Engineer: The target is a response regulator receiver protein from Roseiflexus: MTPHILIVEDSRTQALRFQLELQRCGARVDIARDGIQGWECARALRPTAIVLDIDLPGIDGYTLCQRLKQEPATSAVPIIMLTHREDARSAQTGLEAGADDYIPKDEFAEQNLIESLRALGVLTQT

The starting nanobody, numbered sequentially along its chain, is: EVQLVESGGGVVQPGGSLRLSCVASRIIVRDTWMAWYRQTPGNQRDWLATILDDGTLKYADSVKGRFTVSRDNAKNTVYLQMNSLRPEDTALYYCRDILRDYWGQGTLVTVSS

All structures and outcomes here are computed predictions, with no experiment to confirm them.

The first round makes the swap T50P in the binder's CDR2. What happens?

Analyst: It brings a predicted gain and becomes the incumbent, the design to beat. Thr50 hydrogen-bonds to the backbone of target Gly58, whereas Pro50 rests against that glycine and target Ile36. The nonpolar ring may suit this patch better than a hydroxyl. Elsewhere, the binder's framework Trp47 gains a hydrogen bond to target Asp34, and its Asp101 no longer sits near the like-charged target Glu40, though its Lys58 loses contact with target Pro57 and Ile59.

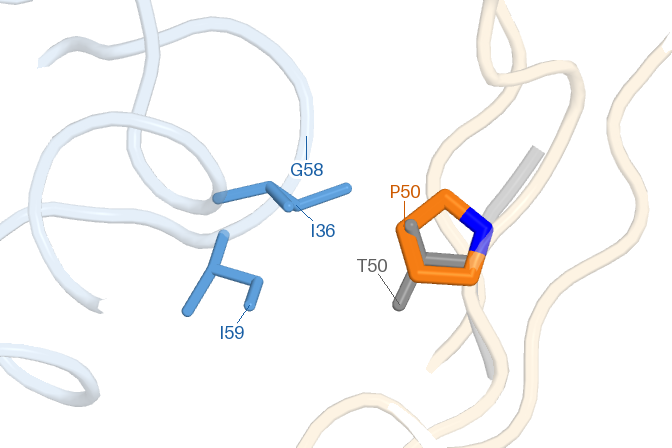
T50P is shown with the old side chain gray, the new one orange, and target Ile36, Gly58 and Ile59 blue. Throughout, dashed lines are the polar contacts of just the one model drawn; a bond that most other predictions lack is treated as absent in the text.

Engineer: What about I28D in CDR1, with L57T and K58T in CDR2?

Analyst: Together they give a predicted gain, and all three are kept. Binder Lys58 touches target Gly58 and hydrogen-bonds to the backbone of target Leu56; the shorter Thr58 bonds to the Gly58 backbone instead. Binder positions 28 and 57 make no lasting contact before or after, but no single swap can take the credit.

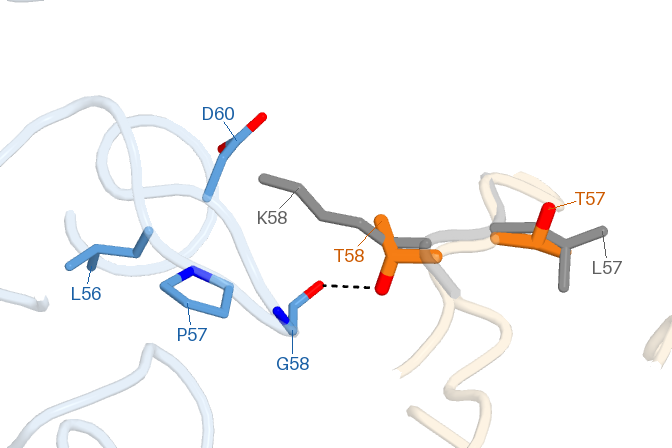
K58T and L57T appear with target Leu56, Pro57, Gly58 and Asp60.

Engineer: How does D31Y in CDR1 fare?

Analyst: The prediction is essentially unchanged, so the incumbent stays. Neither side chain settles against the target. Binder Arg100 comes near the similarly positive target Arg67, with no evident net cost.

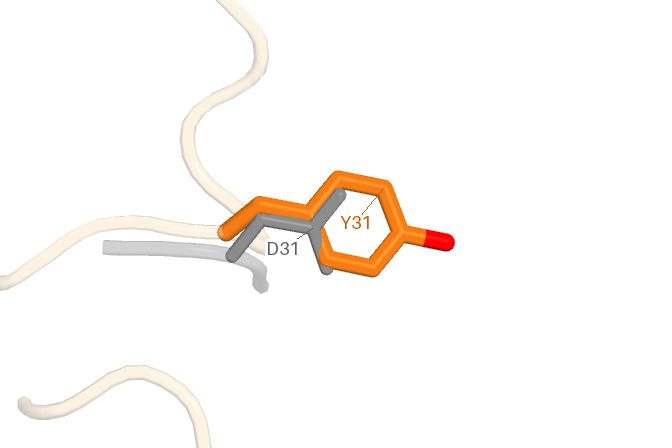
D31Y is shown with no target residue close enough to draw.

Engineer: And W33S in CDR1, with P50T and T58Y?

Analyst: That is a large predicted loss, and the variant cannot be placed reliably. In the incumbent, Trp33 lies against target Trp39, Ile59, Thr63 and Arg67, Pro50 meets target Ile36, Gly58 and Ile59, and Thr58 bonds to the target backbone. Serine could hardly cover the same surface as tryptophan, though the other swaps may contribute.

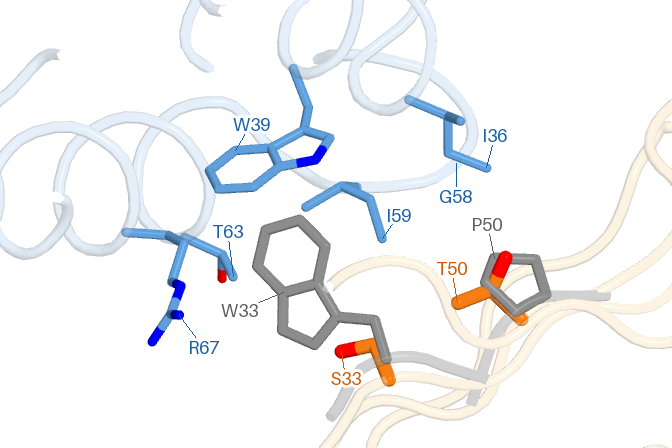
W33S and P50T are laid onto the earlier pose beside target Ile36, Trp39, Gly58, Ile59, Thr63 and Arg67.

Engineer: What does W33D do alongside I98V and L99Y in CDR3?

Analyst: A large predicted loss follows, with no dependable binding geometry. The incumbent's Ile98 touches target Ile36, and its Leu99 touches target Trp39 and Arg67. Changing both while replacing the Trp33 ring with a small charged group plausibly disrupts much of the nonpolar contact.

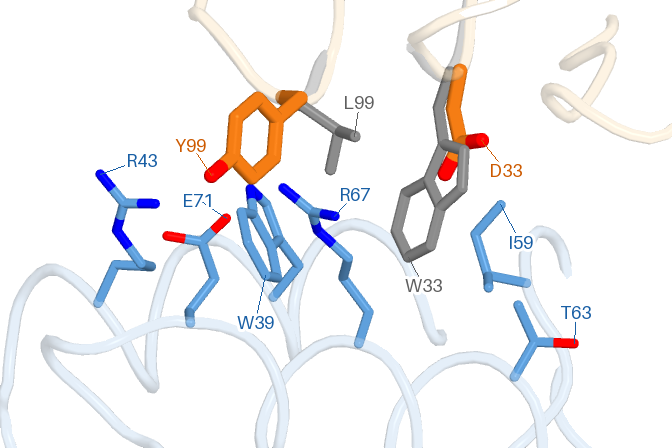
W33D and L99Y are overlaid on the earlier pose near target Trp39, Ile59, Thr63 and Arg67.

Engineer: Suppose the swaps are W33I and T58Y?

Analyst: The predicted loss is large, and the binder's placement is uncertain. Isoleucine keeps position 33 hydrophobic but lacks the broad ring, while tyrosine is much bulkier than the backbone-bonding Thr58. This round cannot separate their effects.

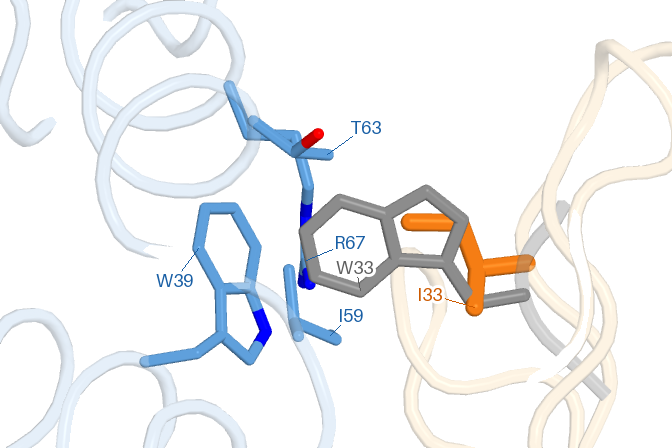
W33I is drawn with target Trp39, Ile59, Thr63 and Arg67.

Engineer: What does W33I do alone?

Analyst: It causes a large predicted loss by itself. Ile33 keeps none of the tryptophan's contacts, the binder shifts, and its Leu52 leaves target Ile59. Hydrophobicity alone appears insufficient: the wide, flat indole probably bridges the target's helices and loop in a way a short branched chain cannot.

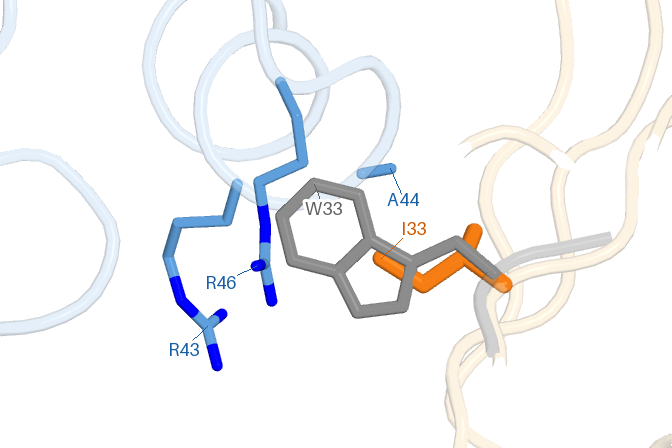
W33I is shown with the old binder laid onto the new pose, near target Arg43, Ala44 and Arg46.

Engineer: How about L52I in CDR2, with I98H and L99V?

Analyst: This set shows a large predicted loss and yields no trustworthy pose. The replaced residues touch target Ile59, Ile36, and the Trp39 and Arg67 pair, respectively. Histidine adds polarity and valine shortens the reach, so either might weaken CDR3 packing, but the cause is not isolated.

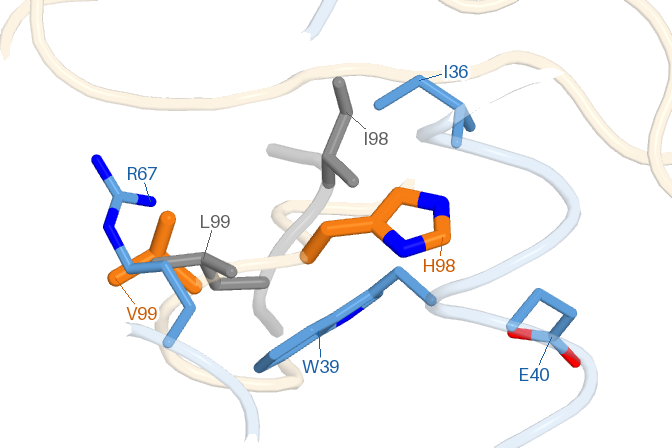
I98H and L99V appear beside target Ile36, Trp39, Glu40 and Arg67.

Engineer: What comes of P50T, T58Y and L99F?

Analyst: A predicted loss. Binder Tyr58 trades the backbone bond for packing against target Gly58, Ile59 and Asp60 and hydrogen bonds to Asp60 and Thr63. Binder Asp53 and Asp54 also form salt bridges with target Arg67. However, the binder's Thr50 exchanges proline's packing for a backbone bond, its Phe99 keeps only target Trp39, and its Trp33 leaves target Thr63. The bond from binder Trp47 to target Asp34 disappears, and binder Asp101 again nears target Glu40. The new polar contacts apparently fail to repay these costs.

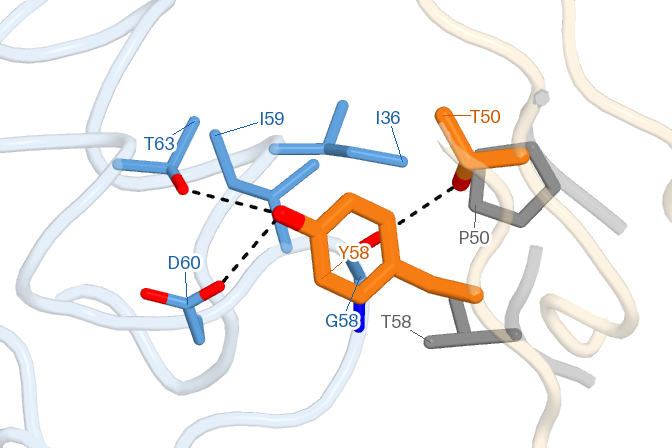
T58Y and P50T are shown with target Ile36, Gly58, Ile59, Asp60 and Thr63.

Engineer: And L99K on its own?

Analyst: The result is a large predicted loss, with no reliable docking. Binder Leu99 lies against target Trp39 and Arg67, so lysine would put a positive charge into a packed site beside another positive charge. Repulsion and the cost of shedding water are plausible reasons.

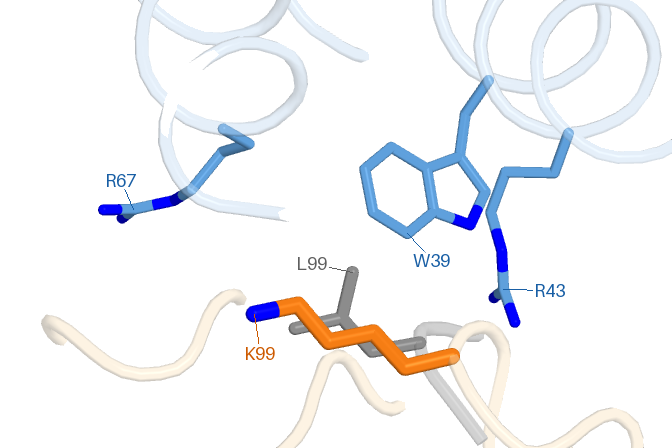
L99K is drawn with target Trp39, Arg43 and Arg67.

Engineer: Where do L52R and I98T lead?

Analyst: To a large predicted loss, leaving the complex poorly defined. Binder Leu52 and Ile98 meet target Ile59 and Ile36, respectively. A charged arginine and a smaller, polar threonine seem poor partners for those isoleucines, although either swap could dominate.

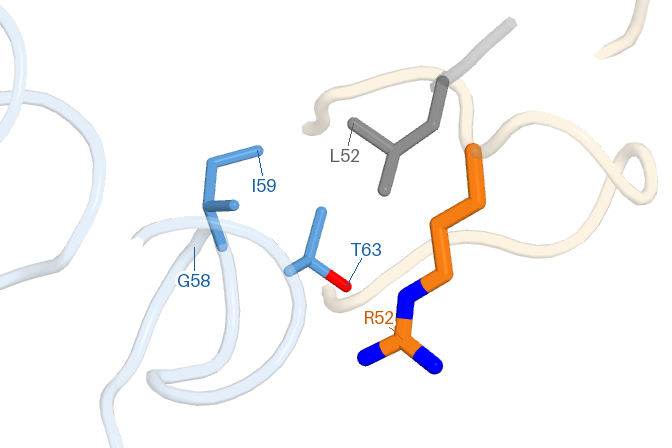
L52R is laid onto the earlier pose beside target Gly58, Ile59 and Thr63.

Engineer: What about L52I with T58S?

Analyst: The pair earns a predicted gain and becomes the incumbent. Binder Ile52 touches target Thr63 where leucine touched Ile59, and binder Ser58 preserves the bond to the target Gly58 backbone. Binder Trp33 now also reaches target Leu64. These modest changes in shape may let the ring settle better, but the credit belongs to the pair.

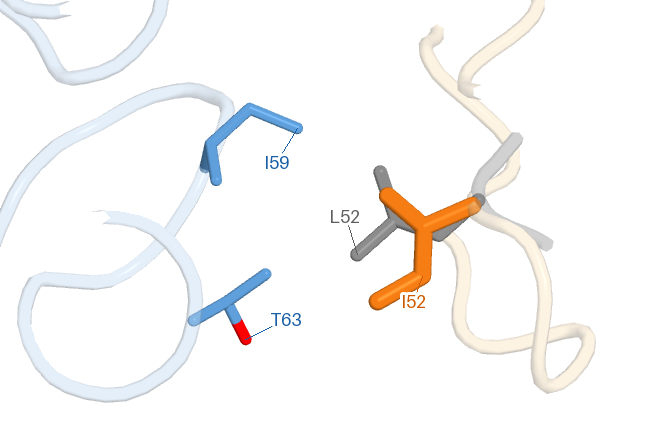
L52I appears with target Ile59 and Thr63.

Engineer: How do P50T and L99Y compare with that incumbent?

Analyst: They produce a large predicted loss. Binder Thr50 bonds to the target Gly58 backbone in place of proline's packing, and binder Tyr99 retains target Trp39 but loses Arg67. Binder Trp33 leaves target Thr63 and Leu64, and binder Trp47 loses its hydrogen bond. The salt bridges from binder Asp53 and Asp54 to target Arg67 reappear, again without rescuing the design.

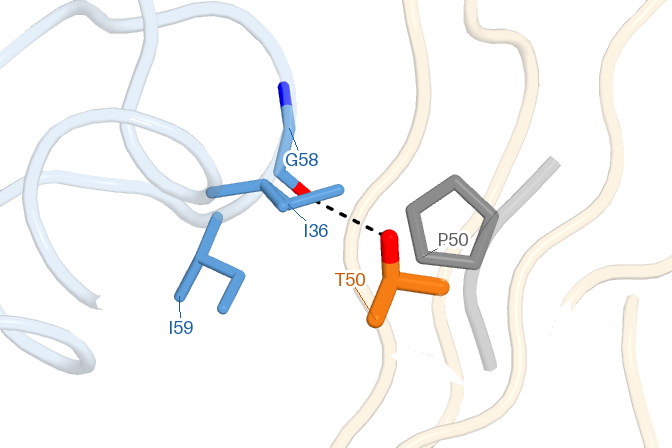
P50T is shown beside target Ile36, Gly58 and Ile59.

Engineer: What does T57I do in CDR2?

Analyst: The prediction stays about level, so Thr57 remains. Neither residue holds a contact with the target, which probably explains the indifference.

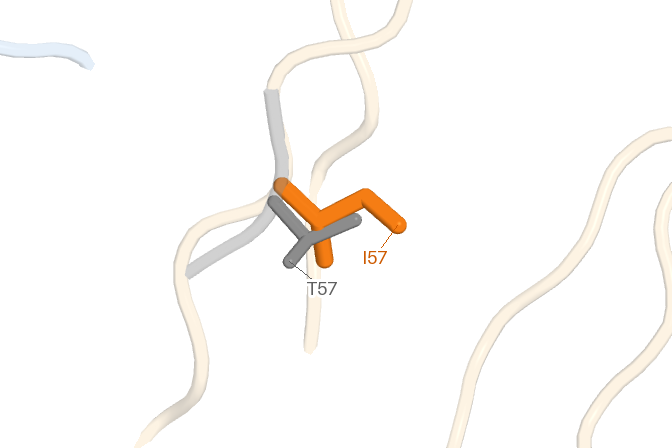
T57I is shown without any target residue in drawing range.

Engineer: And I52A with I98L?

Analyst: That comes out as a predicted loss. Binder Ala52 gives up target Thr63 and only grazes Ile59. Binder Leu98 still meets target Ile36 and adds a backbone hydrogen bond with target Trp39, while binder Leu99 adds one with target Arg43. Reduced packing at position 52 may outweigh those bonds, though neither swap is tested alone.

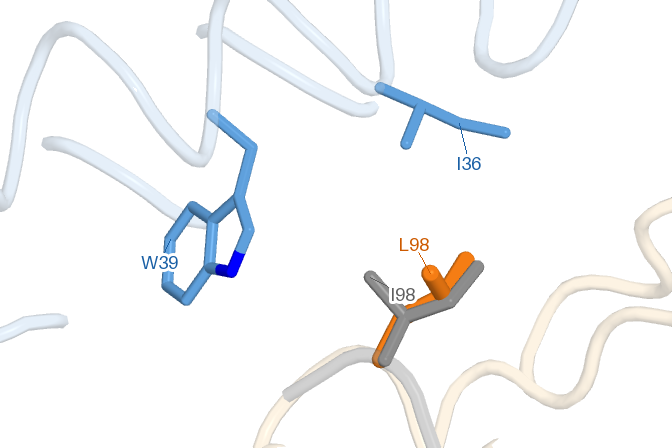
I98L is drawn with target Ile36 and Trp39.

Engineer: What happens with W33Y, P50Y and I98L?

Analyst: A large loss is predicted, and no convincing pose emerges. Tyr33 is aromatic but smaller than the tryptophan it replaces, and Tyr50 may crowd target Gly58 and Ile59, where proline fits. Leu98 also changes the shape facing target Ile36, so the cause remains open.

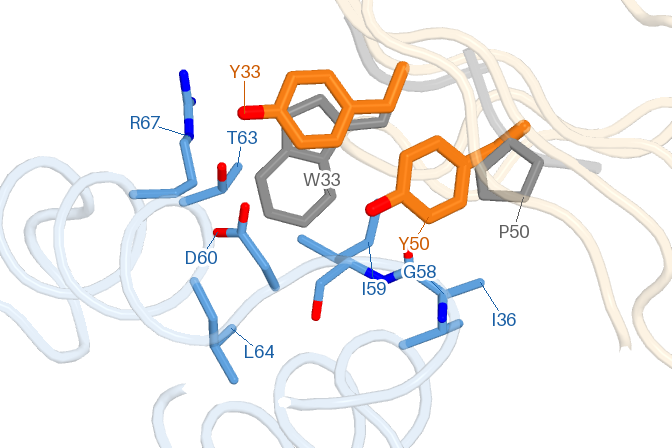
W33Y and P50Y are overlaid on the earlier pose near target Ile36, Gly58, Ile59, Thr63, Leu64 and Arg67.

Engineer: How about W33T and I52H, with R96Q in CDR3?

Analyst: Here too the predicted loss is large, with the binder's position unresolved. Threonine removes the broad ring, histidine replaces the aliphatic contact with target Thr63, and neutral glutamine cannot reproduce the salt bridge from binder Arg96 to target Glu40. Losing Trp33 might suffice, so the bridge's own worth is unknown.

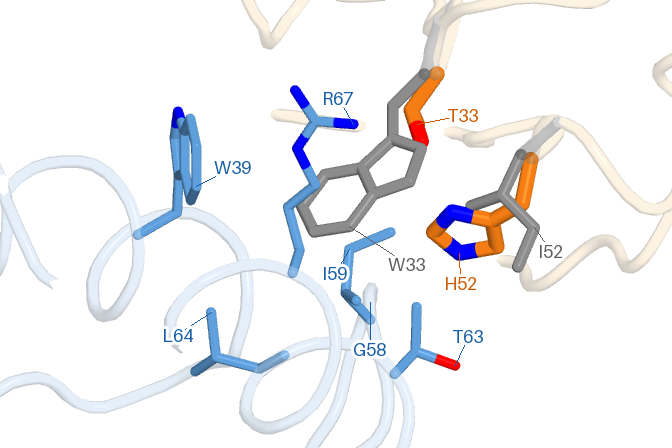
W33T and I52H are laid onto the earlier pose by target Trp39, Gly58, Ile59, Thr63, Leu64 and Arg67.

Engineer: What does P50T do by itself?

Analyst: It gives a predicted loss, so proline stays. Packing against target Gly58 and Ile59 gives way to a bond with the Gly58 backbone. Binder Trp47 loses its bond to target Asp34, and binder Asp101 approaches target Glu40, reversing changes from the first round. The loss is larger when L99Y accompanies this swap, suggesting that Tyr99 carries a cost of its own.

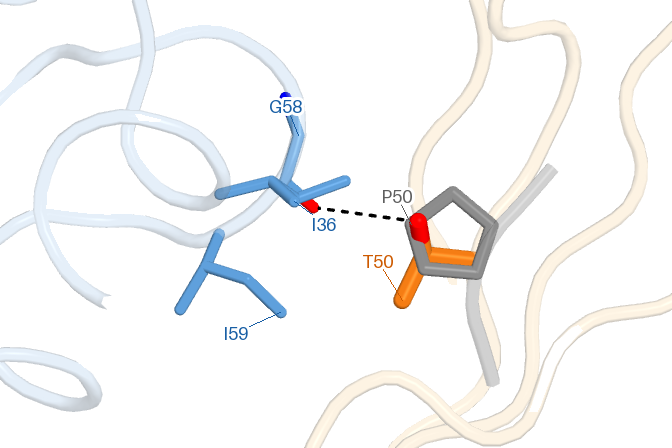
P50T appears with target Ile36, Gly58 and Ile59.

Engineer: Which design is best overall?

Analyst: The incumbent from the L52I and T58S round, a large predicted gain over the start with a confidently modelled interface. It carries I28D, T50P, L52I, L57T and K58S: EVQLVESGGGVVQPGGSLRLSCVASRIDVRDTWMAWYRQTPGNQRDWLAPIIDDGTTSYADSVKGRFTVSRDNAKNTVYLQMNSLRPEDTALYYCRDILRDYWGQGTLVTVSS

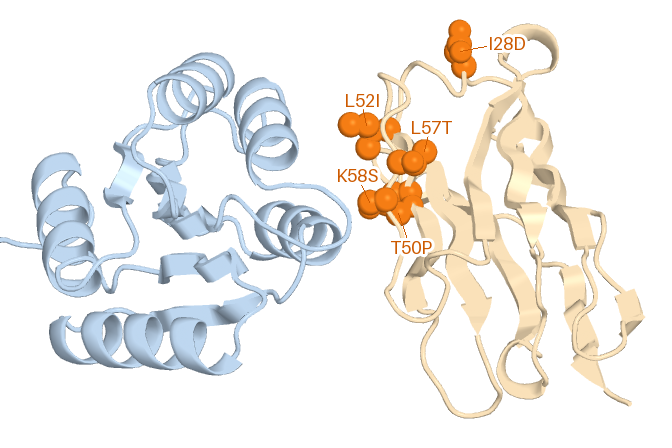
The whole complex shows the target in pale blue and the binder in pale orange, with side chains that differ from the start as orange spheres.

Engineer: What does this target want from a binder?

Analyst: The predictions favor closely fitted, mostly nonpolar packing. Single swaps give the clearest support to three binder residues: the broad Trp33 across target Trp39, Ile59, Thr63, Leu64 and Arg67; the compact Pro50 against target Gly58 and Ile59; and the uncharged, aliphatic Leu99 beside target Trp39 and Arg67.

With less direct evidence, they favor isoleucines at binder positions 52 and 98, facing target Thr63 and Ile36, and a small hydroxyl side chain at 58 for the target backbone. Binder Arg96 pairs with target Glu40, while framework Trp47, never varied, covers target Ile36, Pro57 and Gly58 and bonds to Asp34.

They disfavor shrinking Trp33, returning position 50 to threonine and putting lysine at 99. Combinations with aromatics at 58 or 99, or polar residues at 52 or 98, also fare poorly. Extra hydrogen bonds and salt bridges bring no predicted gain in the variants that give up this packing.